The starting design is a 64-residue minibinder against a DNA repair protein from Fusobacteriaceae, whose sequence here may cover only one domain.

Target: MKLVEVIFKGRDKFSKSSSKALRGYFGNFFKNIVEFHNHLDQITFNYKSPNIQYRVIDGNLSILGINEGGDILLKSIEEIKLDEIILDGIDNKIKEKEIKITFPELEIKDERYDYKFESFWIALNEENYKKYQKGEFSLDNQLRNNILEFFKLSGVQATKRIIATGIFEENKIIEKDTTILGFTGTFKTNVNLPDLIALGKRKSVGFGIIKRIKV

Starting design: MTIAELDEMYRRALKKYGLGNAEIVLPIEGELTAEQAKRLREITDEVEAGVEAVQARNRAARAQ

Predicted starting complex, target first:
Amino acid sequence: MKLVEVIFKGRDKFSKSSSKALRGYFGNFFKNIVEFHNHLDQITFNYKSPNIQYRVIDGNLSILGINEGGDILLKSIEEIKLDEIILDGIDNKIKEKEIKITFPELEIKDERYDYKFESFWIALNEENYKKYQKGEFSLDNQLRNNILEFFKLSGVQATKRIIATGIFEENKIIEKDTTILGFTGTFKTNVNLPDLIALGKRKSVGFGIIKRIKV
Amino acid sequence: MTIAELDEMYRRALKKYGLGNAEIVLPIEGELTAEQAKRLREITDEVEAGVEAVQARNRAARAQ
Repeated sequence: MKLVEVIFKGRDKFSKSSSKALRGYFGNFFKNIVEFHNHLDQITFNYKSPNIQYRVIDGNLSILGINEGGDILLKSIEEIKLDEIILDGIDNKIKEKEIKITFPELEIKDERYDYKFESFWIALNEENYKKYQKGEFSLDNQLRNNILEFFKLSGVQATKRIIATGIFEENKIIEKDTTILGFTGTFKTNVNLPDLIALGKRKSVGFGIIKRIKV
Repeated sequence: MTIAELDEMYRRALKKYGLGNAEIVLPIEGELTAEQAKRLREITDEVEAGVEAVQARNRAARAQ
């Protein structure tokens, strides 16, 4: 698989809430670039998919492109004007960018790897939330499903059983007029997941980011 | 062309086709030139094809 990450470093650190504004800015940017360079509207589907993820990591803006999402980033990389990136009307001048490209091999191993959620994991939809409140829902099974979704996103076939077990803590998140249940915690899996990818719902705007725990 | 000659021509197109964890990191204080961006895309395509060929061969060997 291919991972392309573009990191923007501002004069000041960005708030984690900037992820949504970042998606708003670049969603329109990629749409306009694709329409200008390509007469077929195939790319419009791709930027709505989780193949492009918008986040704030260590106070820096980050765009992660996975496979085709990475291709969109690289196709448009010289068209990105740092002085034109203004999020939420906040004047935080971007001084530099960093381009990181990796080619990890996603595999199910005979080992166990430890991870933590660096941002809230949105594990539940409305239906699953009801089951969870009744004690009729497994977060471990949901994590396994979310890891399997990452295999599909990566174009890699899962040829062995994925094992995932964790210790999770509830967190209520207020977004506009809506309360969303998220989770923090740690987990073990037999999958050597790339560092700082995202799992679960709303991964396109910075939820569900994982980090490898070093022993 | 610089950015340290496009990080030494993407570490000589990752001589060994990287081990699946091959990484390049390019710090840029402004905007890429069209030449730099074109070359970055070309080398990335070459490396991706090479890495996928190695990984496909390794998967086939494990399936036996």

All structures and outcomes below come from computation, and none has been measured.

The binder's strand pairs with a target strand, with binder Ile24, Leu26 and Ile28 forming backbone hydrogen bonds to target Ile101, Ile99 and Lys97, respectively. The binder's second helix lies across target Leu74 and Phe103, and its Arg41, Glu48 and Arg62 form salt bridges. This design is the first baseline. Every edit names a binder residue.

## Mutant 1

Ala13→Thr, Glu23→Asp, Val25→Glu and Gly50→Glu are together predicted to be severely harmful, and are discarded. No reliable complex emerges. In the baseline, the binder's helical positions 13 and 50 have no stable target contact, while on its strand Glu23 pairs with target Lys100 and Val25 rests against target Glu98 and Lys100. The shorter aspartate may miss the lysine, and a glutamate at 25 may repel target Glu98, but no edit can be blamed individually.

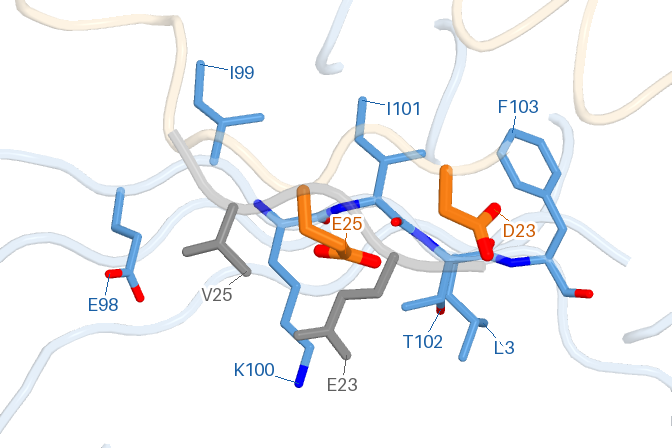
Val25→Glu and Glu23→Asp laid onto the baseline pose near target Glu98, Lys100 and Thr102, with old side chains gray, new ones orange and target residues blue. Only one of the repeated predictions is pictured each time, with dashes for its possible hydrogen bonds; the description keeps to bonds found in a majority of the models.

## Mutant 2

Combining Val25→Ile, Leu32→Gln, Arg41→Gln and Arg62→Ile is predicted to be strongly deleterious, so the baseline stays. The mutant has no dependable pose. Isoleucine is a conservative change on the strand, but the loop edit puts a polar group where Leu32 covered target Ile77 and Ile99. The helix edits remove the charges that paired binder Arg41 with target Glu78, and binder Arg62 with target Glu105 and Glu107. Any of these losses could contribute.

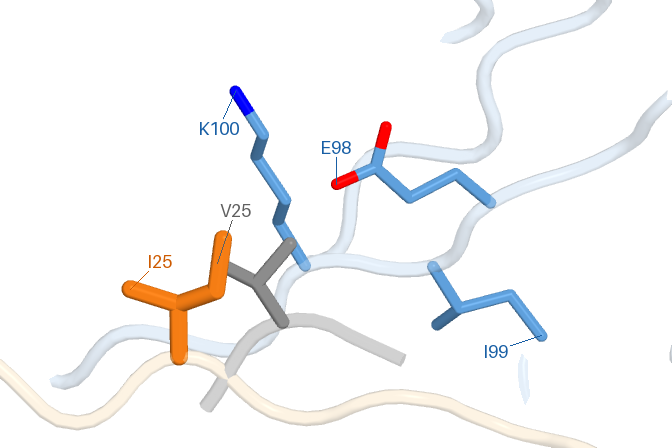
Val25→Ile beside target Glu98, Ile99 and Lys100.

## Mutant 3

Val47→Phe is predicted to be harmful and is dropped. Both side chains reach from the second helix to target Phe103. With the ring present, the helix picks up contacts with target Lys75 and Ile101, but binder Ile24 stops packing on target Ile101, and binder Leu40 leaves target Ile99 and Ile101. The extra bulk may shift an interface that already fits around valine.

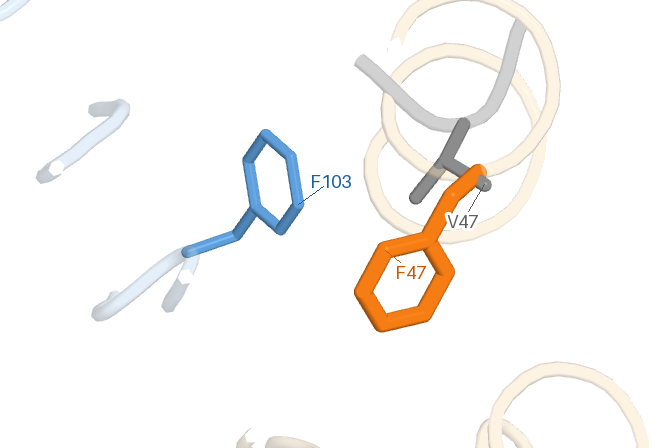
Val47→Phe next to target Phe103.

## Mutant 4

The prediction for Tyr17→Leu is neutral, and the baseline is unchanged. Neither residue at this first-helix position holds a contact with the target. A few contacts shift elsewhere, including a new salt bridge from binder Arg59 to target Glu105, without net benefit.

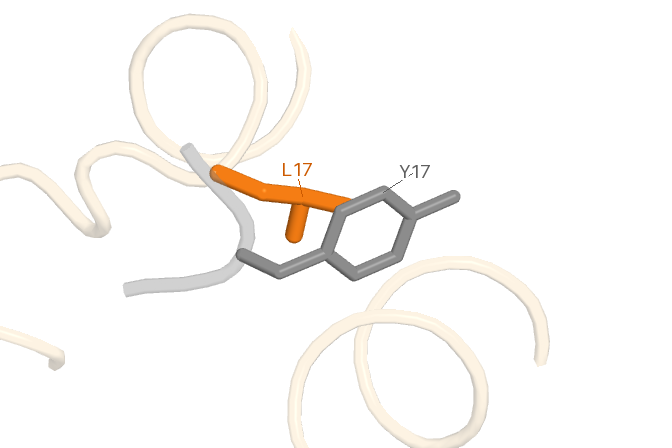
Tyr17→Leu, with no target residue near enough to draw.

## Mutant 5

Ala22→Glu is predicted to be harmless, though it is not kept. This loop position only grazes target Ile101, Thr102 and Phe103 with either side chain, so the added charge probably stays in solvent.

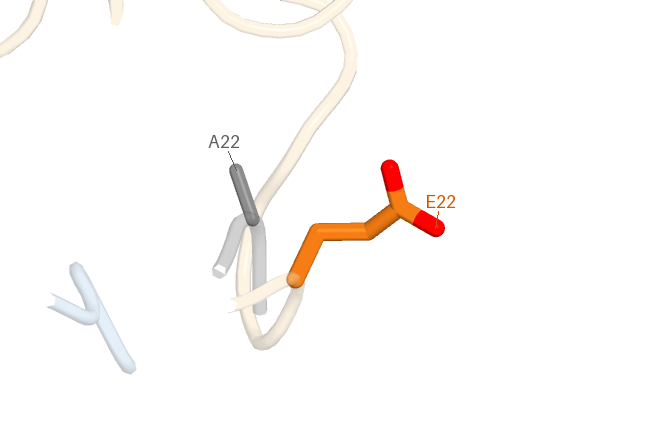
Ala22→Glu, with no target residue in the close-up.

## Mutant 6

For Glu23→Ile, Pro27→Ala, Glu31→Val and Val47→Asp together, the predicted effect is very harmful, and none is adopted. The complex can no longer be modelled with confidence. Binder Glu23 and Glu31 had formed salt bridges with target Lys100 and Lys81, which hydrophobic replacements cannot do, while Pro27 only brushed the target strand. Aspartate at 47 would also press a charge against target Phe103, a plausible but unisolated cause.

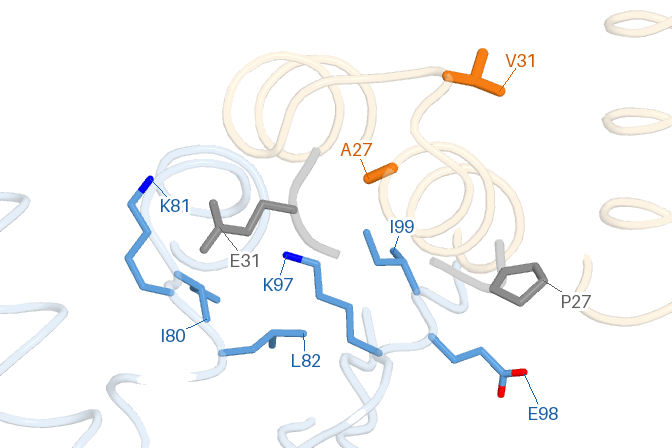
Glu31→Val and Pro27→Ala laid onto the baseline pose near target Lys81, Lys97 and Glu98.

## Mutant 7

Ala4→Pro is predicted to be neutral and is left out. The position makes no lasting target contact before or after. Proline usually disrupts helices, but is often tolerated in the first turn, as it seems to be here.

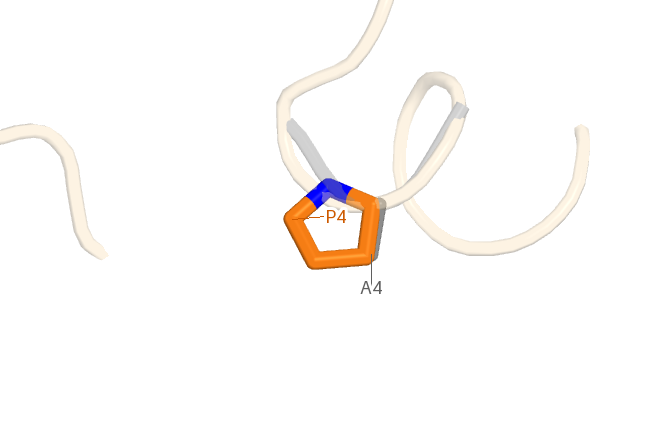
Ala4→Pro, with no target residue within drawing range.

## Mutant 8

Gln55→Ile comes with a deleterious prediction, so glutamine stays. Both residues pack from the second helix against target Glu105, and the contacts alone do not explain the difference. A flexible polar amide may simply suit this acidic neighbour better than a branched hydrocarbon does.

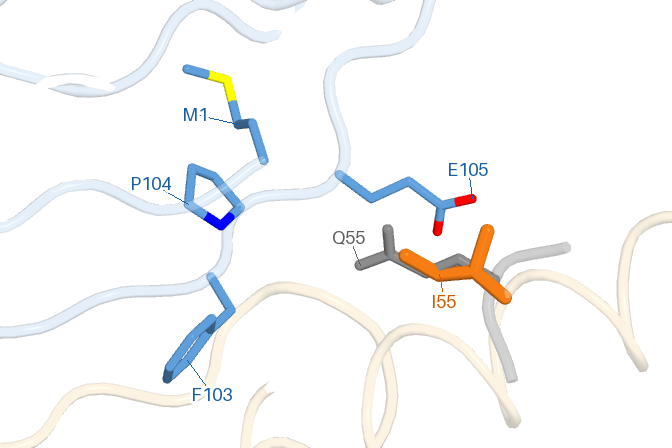
Gln55→Ile near target Phe103, Pro104 and Glu105.

## Mutant 9

Glu29→Tyr is predicted to be harmless but no improvement, and the baseline stands. At the end of the binder's strand, the glutamate sits near the like charge of target Glu96, whereas tyrosine packs against that residue. The repulsion may cost little, perhaps because water screens it.

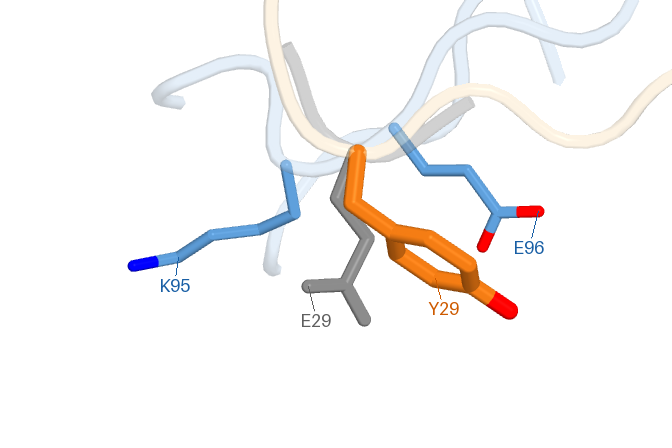
Glu29→Tyr beside target Lys95 and Glu96.

## Mutant 10

Pro27→Thr is predicted to be beneficial and becomes the baseline. Proline lightly touches target Lys97 and Glu98, and threonine extends this faint contact to target Glu96, while binder Leu40 loses target Ile101. These small changes hardly explain the gain. A likelier reason is backbone shape: threonine favours strands and proline distorts them, which could matter between binder Leu26 and Ile28, both hydrogen-bonded to the target.

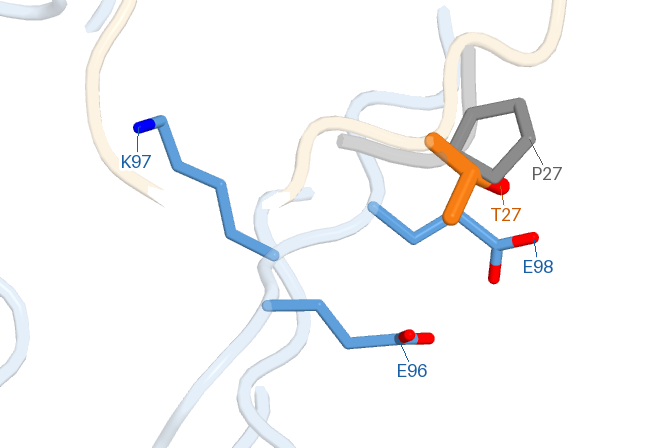
Pro27→Thr alongside target Glu96, Lys97 and Glu98.

## Mutant 11

Tyr10→Glu, Tyr17→Leu, Asn21→Tyr and Thr44→Val are jointly predicted to be helpful, and all enter the baseline alongside Thr27. Position 10, in the first helix, gives up its contact with target Ile101, while positions 17 and 21 remain without steady contacts. In the second helix, Val44 keeps threonine's contact with target Leu74 and adds target Ile101.

Elsewhere, binder Ala22, Leu26 and Thr27 settle against target Phe103, Ile99 and Glu96, respectively, although binder Leu14 and Leu40 lose some packing. The strand may be seated more closely. This mutant cannot assign credit, though Tyr17→Leu alone was neutral on the starting design.

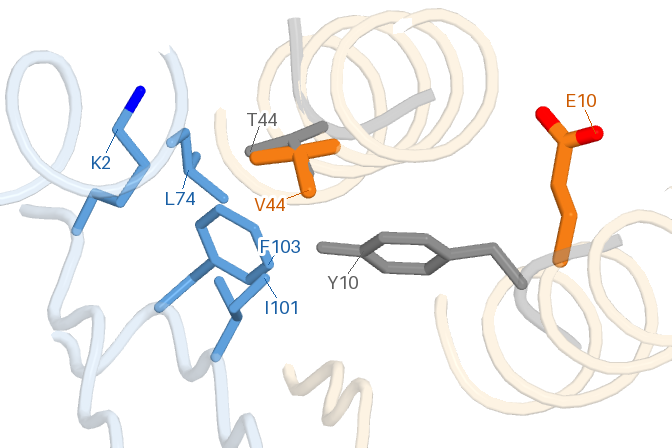
Thr44→Val and Tyr10→Glu near target Leu74, Ile101 and Phe103.

## Mutant 12

A neutral effect is predicted for Leu19→Gln, which is not carried forward. Neither side chain engages the target from this spot in the first helix, consistent with its tolerance of a polar residue.

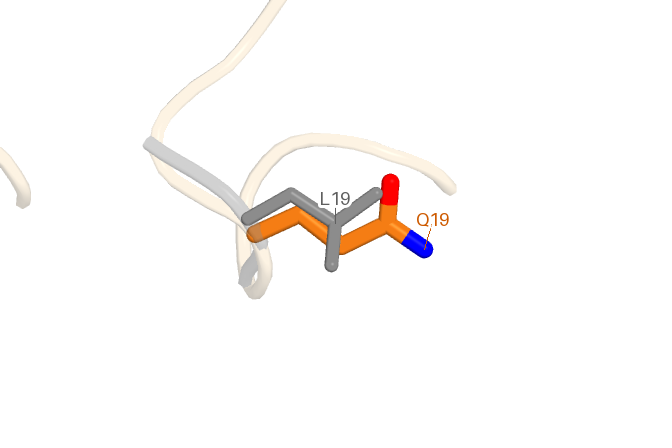
Leu19→Gln, with no target residue close enough to show.

## Mutant 13

The set Glu23→Arg, Leu26→Ala, Glu31→Thr and Arg62→Tyr is predicted to be highly deleterious and is set aside. No credible pose remains. In this baseline, binder Glu23 rests on target Thr102, Leu26 on target Ile99 and Glu31 on target Lys81, while Arg62 bridges to target Glu105 and Glu107. Alanine could keep the backbone bond at 26 but would lose much of the packing, and tyrosine cannot replace arginine's charge. Arginine at 23 might also repel target Lys100. These effects cannot be separated.

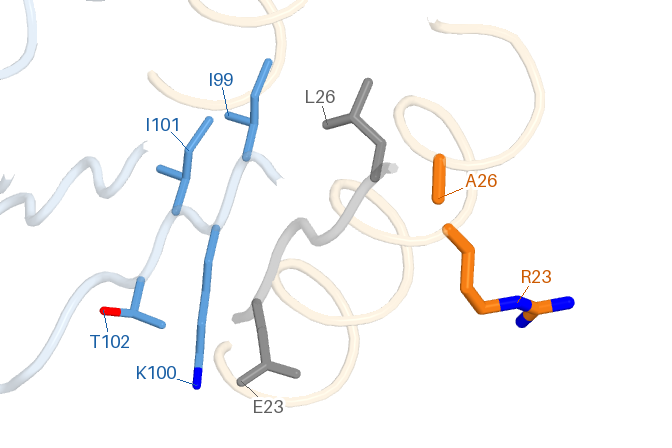
Glu23→Arg and Leu26→Ala laid onto the baseline pose beside target Ile99, Lys100, Ile101 and Thr102.

## Mutant 14

The reversion Val44→Thr is predicted to be harmless, and the baseline keeps valine. The similarly shaped threonine packs on the same target residues, Leu74 and Ile101, and binder Leu40 regains target Leu74. This suggests that mutant 11 owes its gain mainly to its other edits.

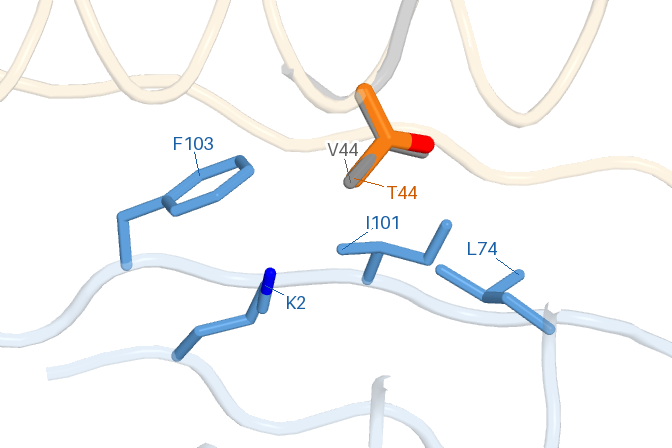
Val44→Thr near target Leu74, Ile101 and Phe103.

## Mutant 15

Gly18→Glu leaves the prediction neutral and is not retained. As at neighbouring positions in the first helix, neither the old nor the new residue has a persistent target contact.

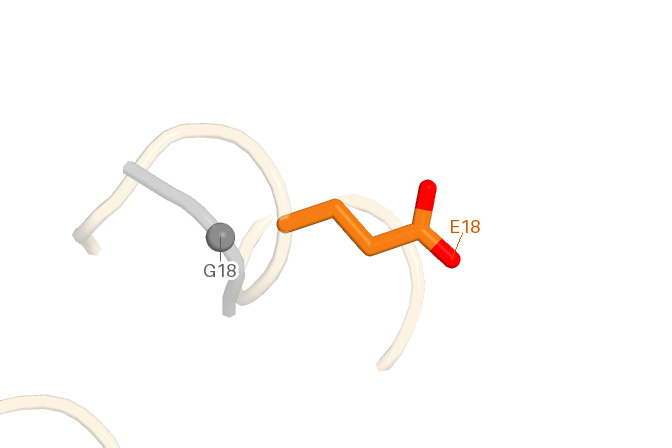
Gly18→Glu, with no target residue in view.

## Mutant 16

Ala37→Lys is predicted to be strongly harmful, so alanine remains. From the second helix, alanine packs against target Glu78. Lysine keeps that contact and hydrogen-bonds to the same residue's backbone, but forms no salt bridge. Meanwhile, binder Gly30 loses its backbone bonds to target Lys95 and Lys97, and binder Val25 leaves target Lys100. The long side chain may wedge the partners apart, outweighing any attraction between opposite charges.

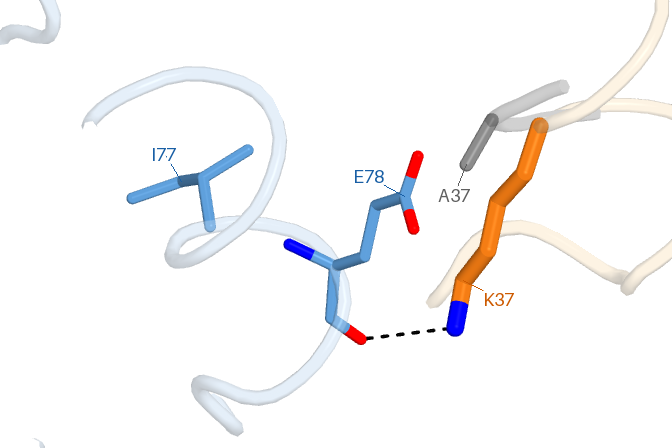
Ala37→Lys against target Ile77 and Glu78.

## The final design

The best design is mutant 11, which carries Tyr10→Glu, Tyr17→Leu, Asn21→Tyr, Pro27→Thr and Thr44→Val. It is predicted to be far better than the start, and its interface is modelled with confidence.

Final design: MTIAELDEMERRALKKLGLGYAEIVLTIEGELTAEQAKRLREIVDEVEAGVEAVQARNRAARAQ

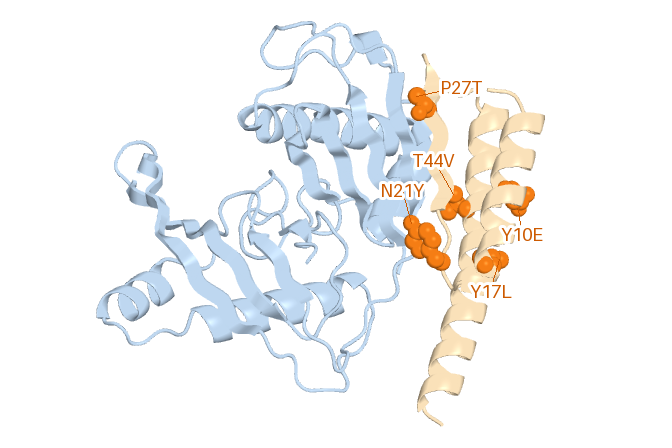
The final complex, with the target pale blue, the binder pale orange and side chains that differ from the start shown as orange spheres.

## What the target wants

The predictions favor a binder strand that pairs with the target from Lys95 to Ile101, through the backbones of binder Ile24, Leu26, Ile28 and Gly30. Threonine is preferred over proline at binder position 27.

Hydrophobic binder side chains cover target Ile77, Ile99, Ile101 and Phe103, from positions 24, 26, 28, 32, 47 and 51. Size appears to matter along the second helix: the predictions favor alanine over lysine at 37 and valine over phenylalanine at 47, and accept valine or threonine at 44.

Around this core, the favored design pairs binder Arg41 with target Glu78, binder Glu48 with target Lys2, and binder Arg59 and Arg62 with the acidic target loop at Glu105 and Glu107. None of these pairs is tested alone. Binder position 55 does better with polar glutamine than with isoleucine, while positions 4, 17, 18, 19, 22 and 29 tolerate the single edits tried.

Overall, the predictions argue against adding bulk at close helix contacts, placing proline within the paired strand, or changing several packing and charge-pairing residues at once.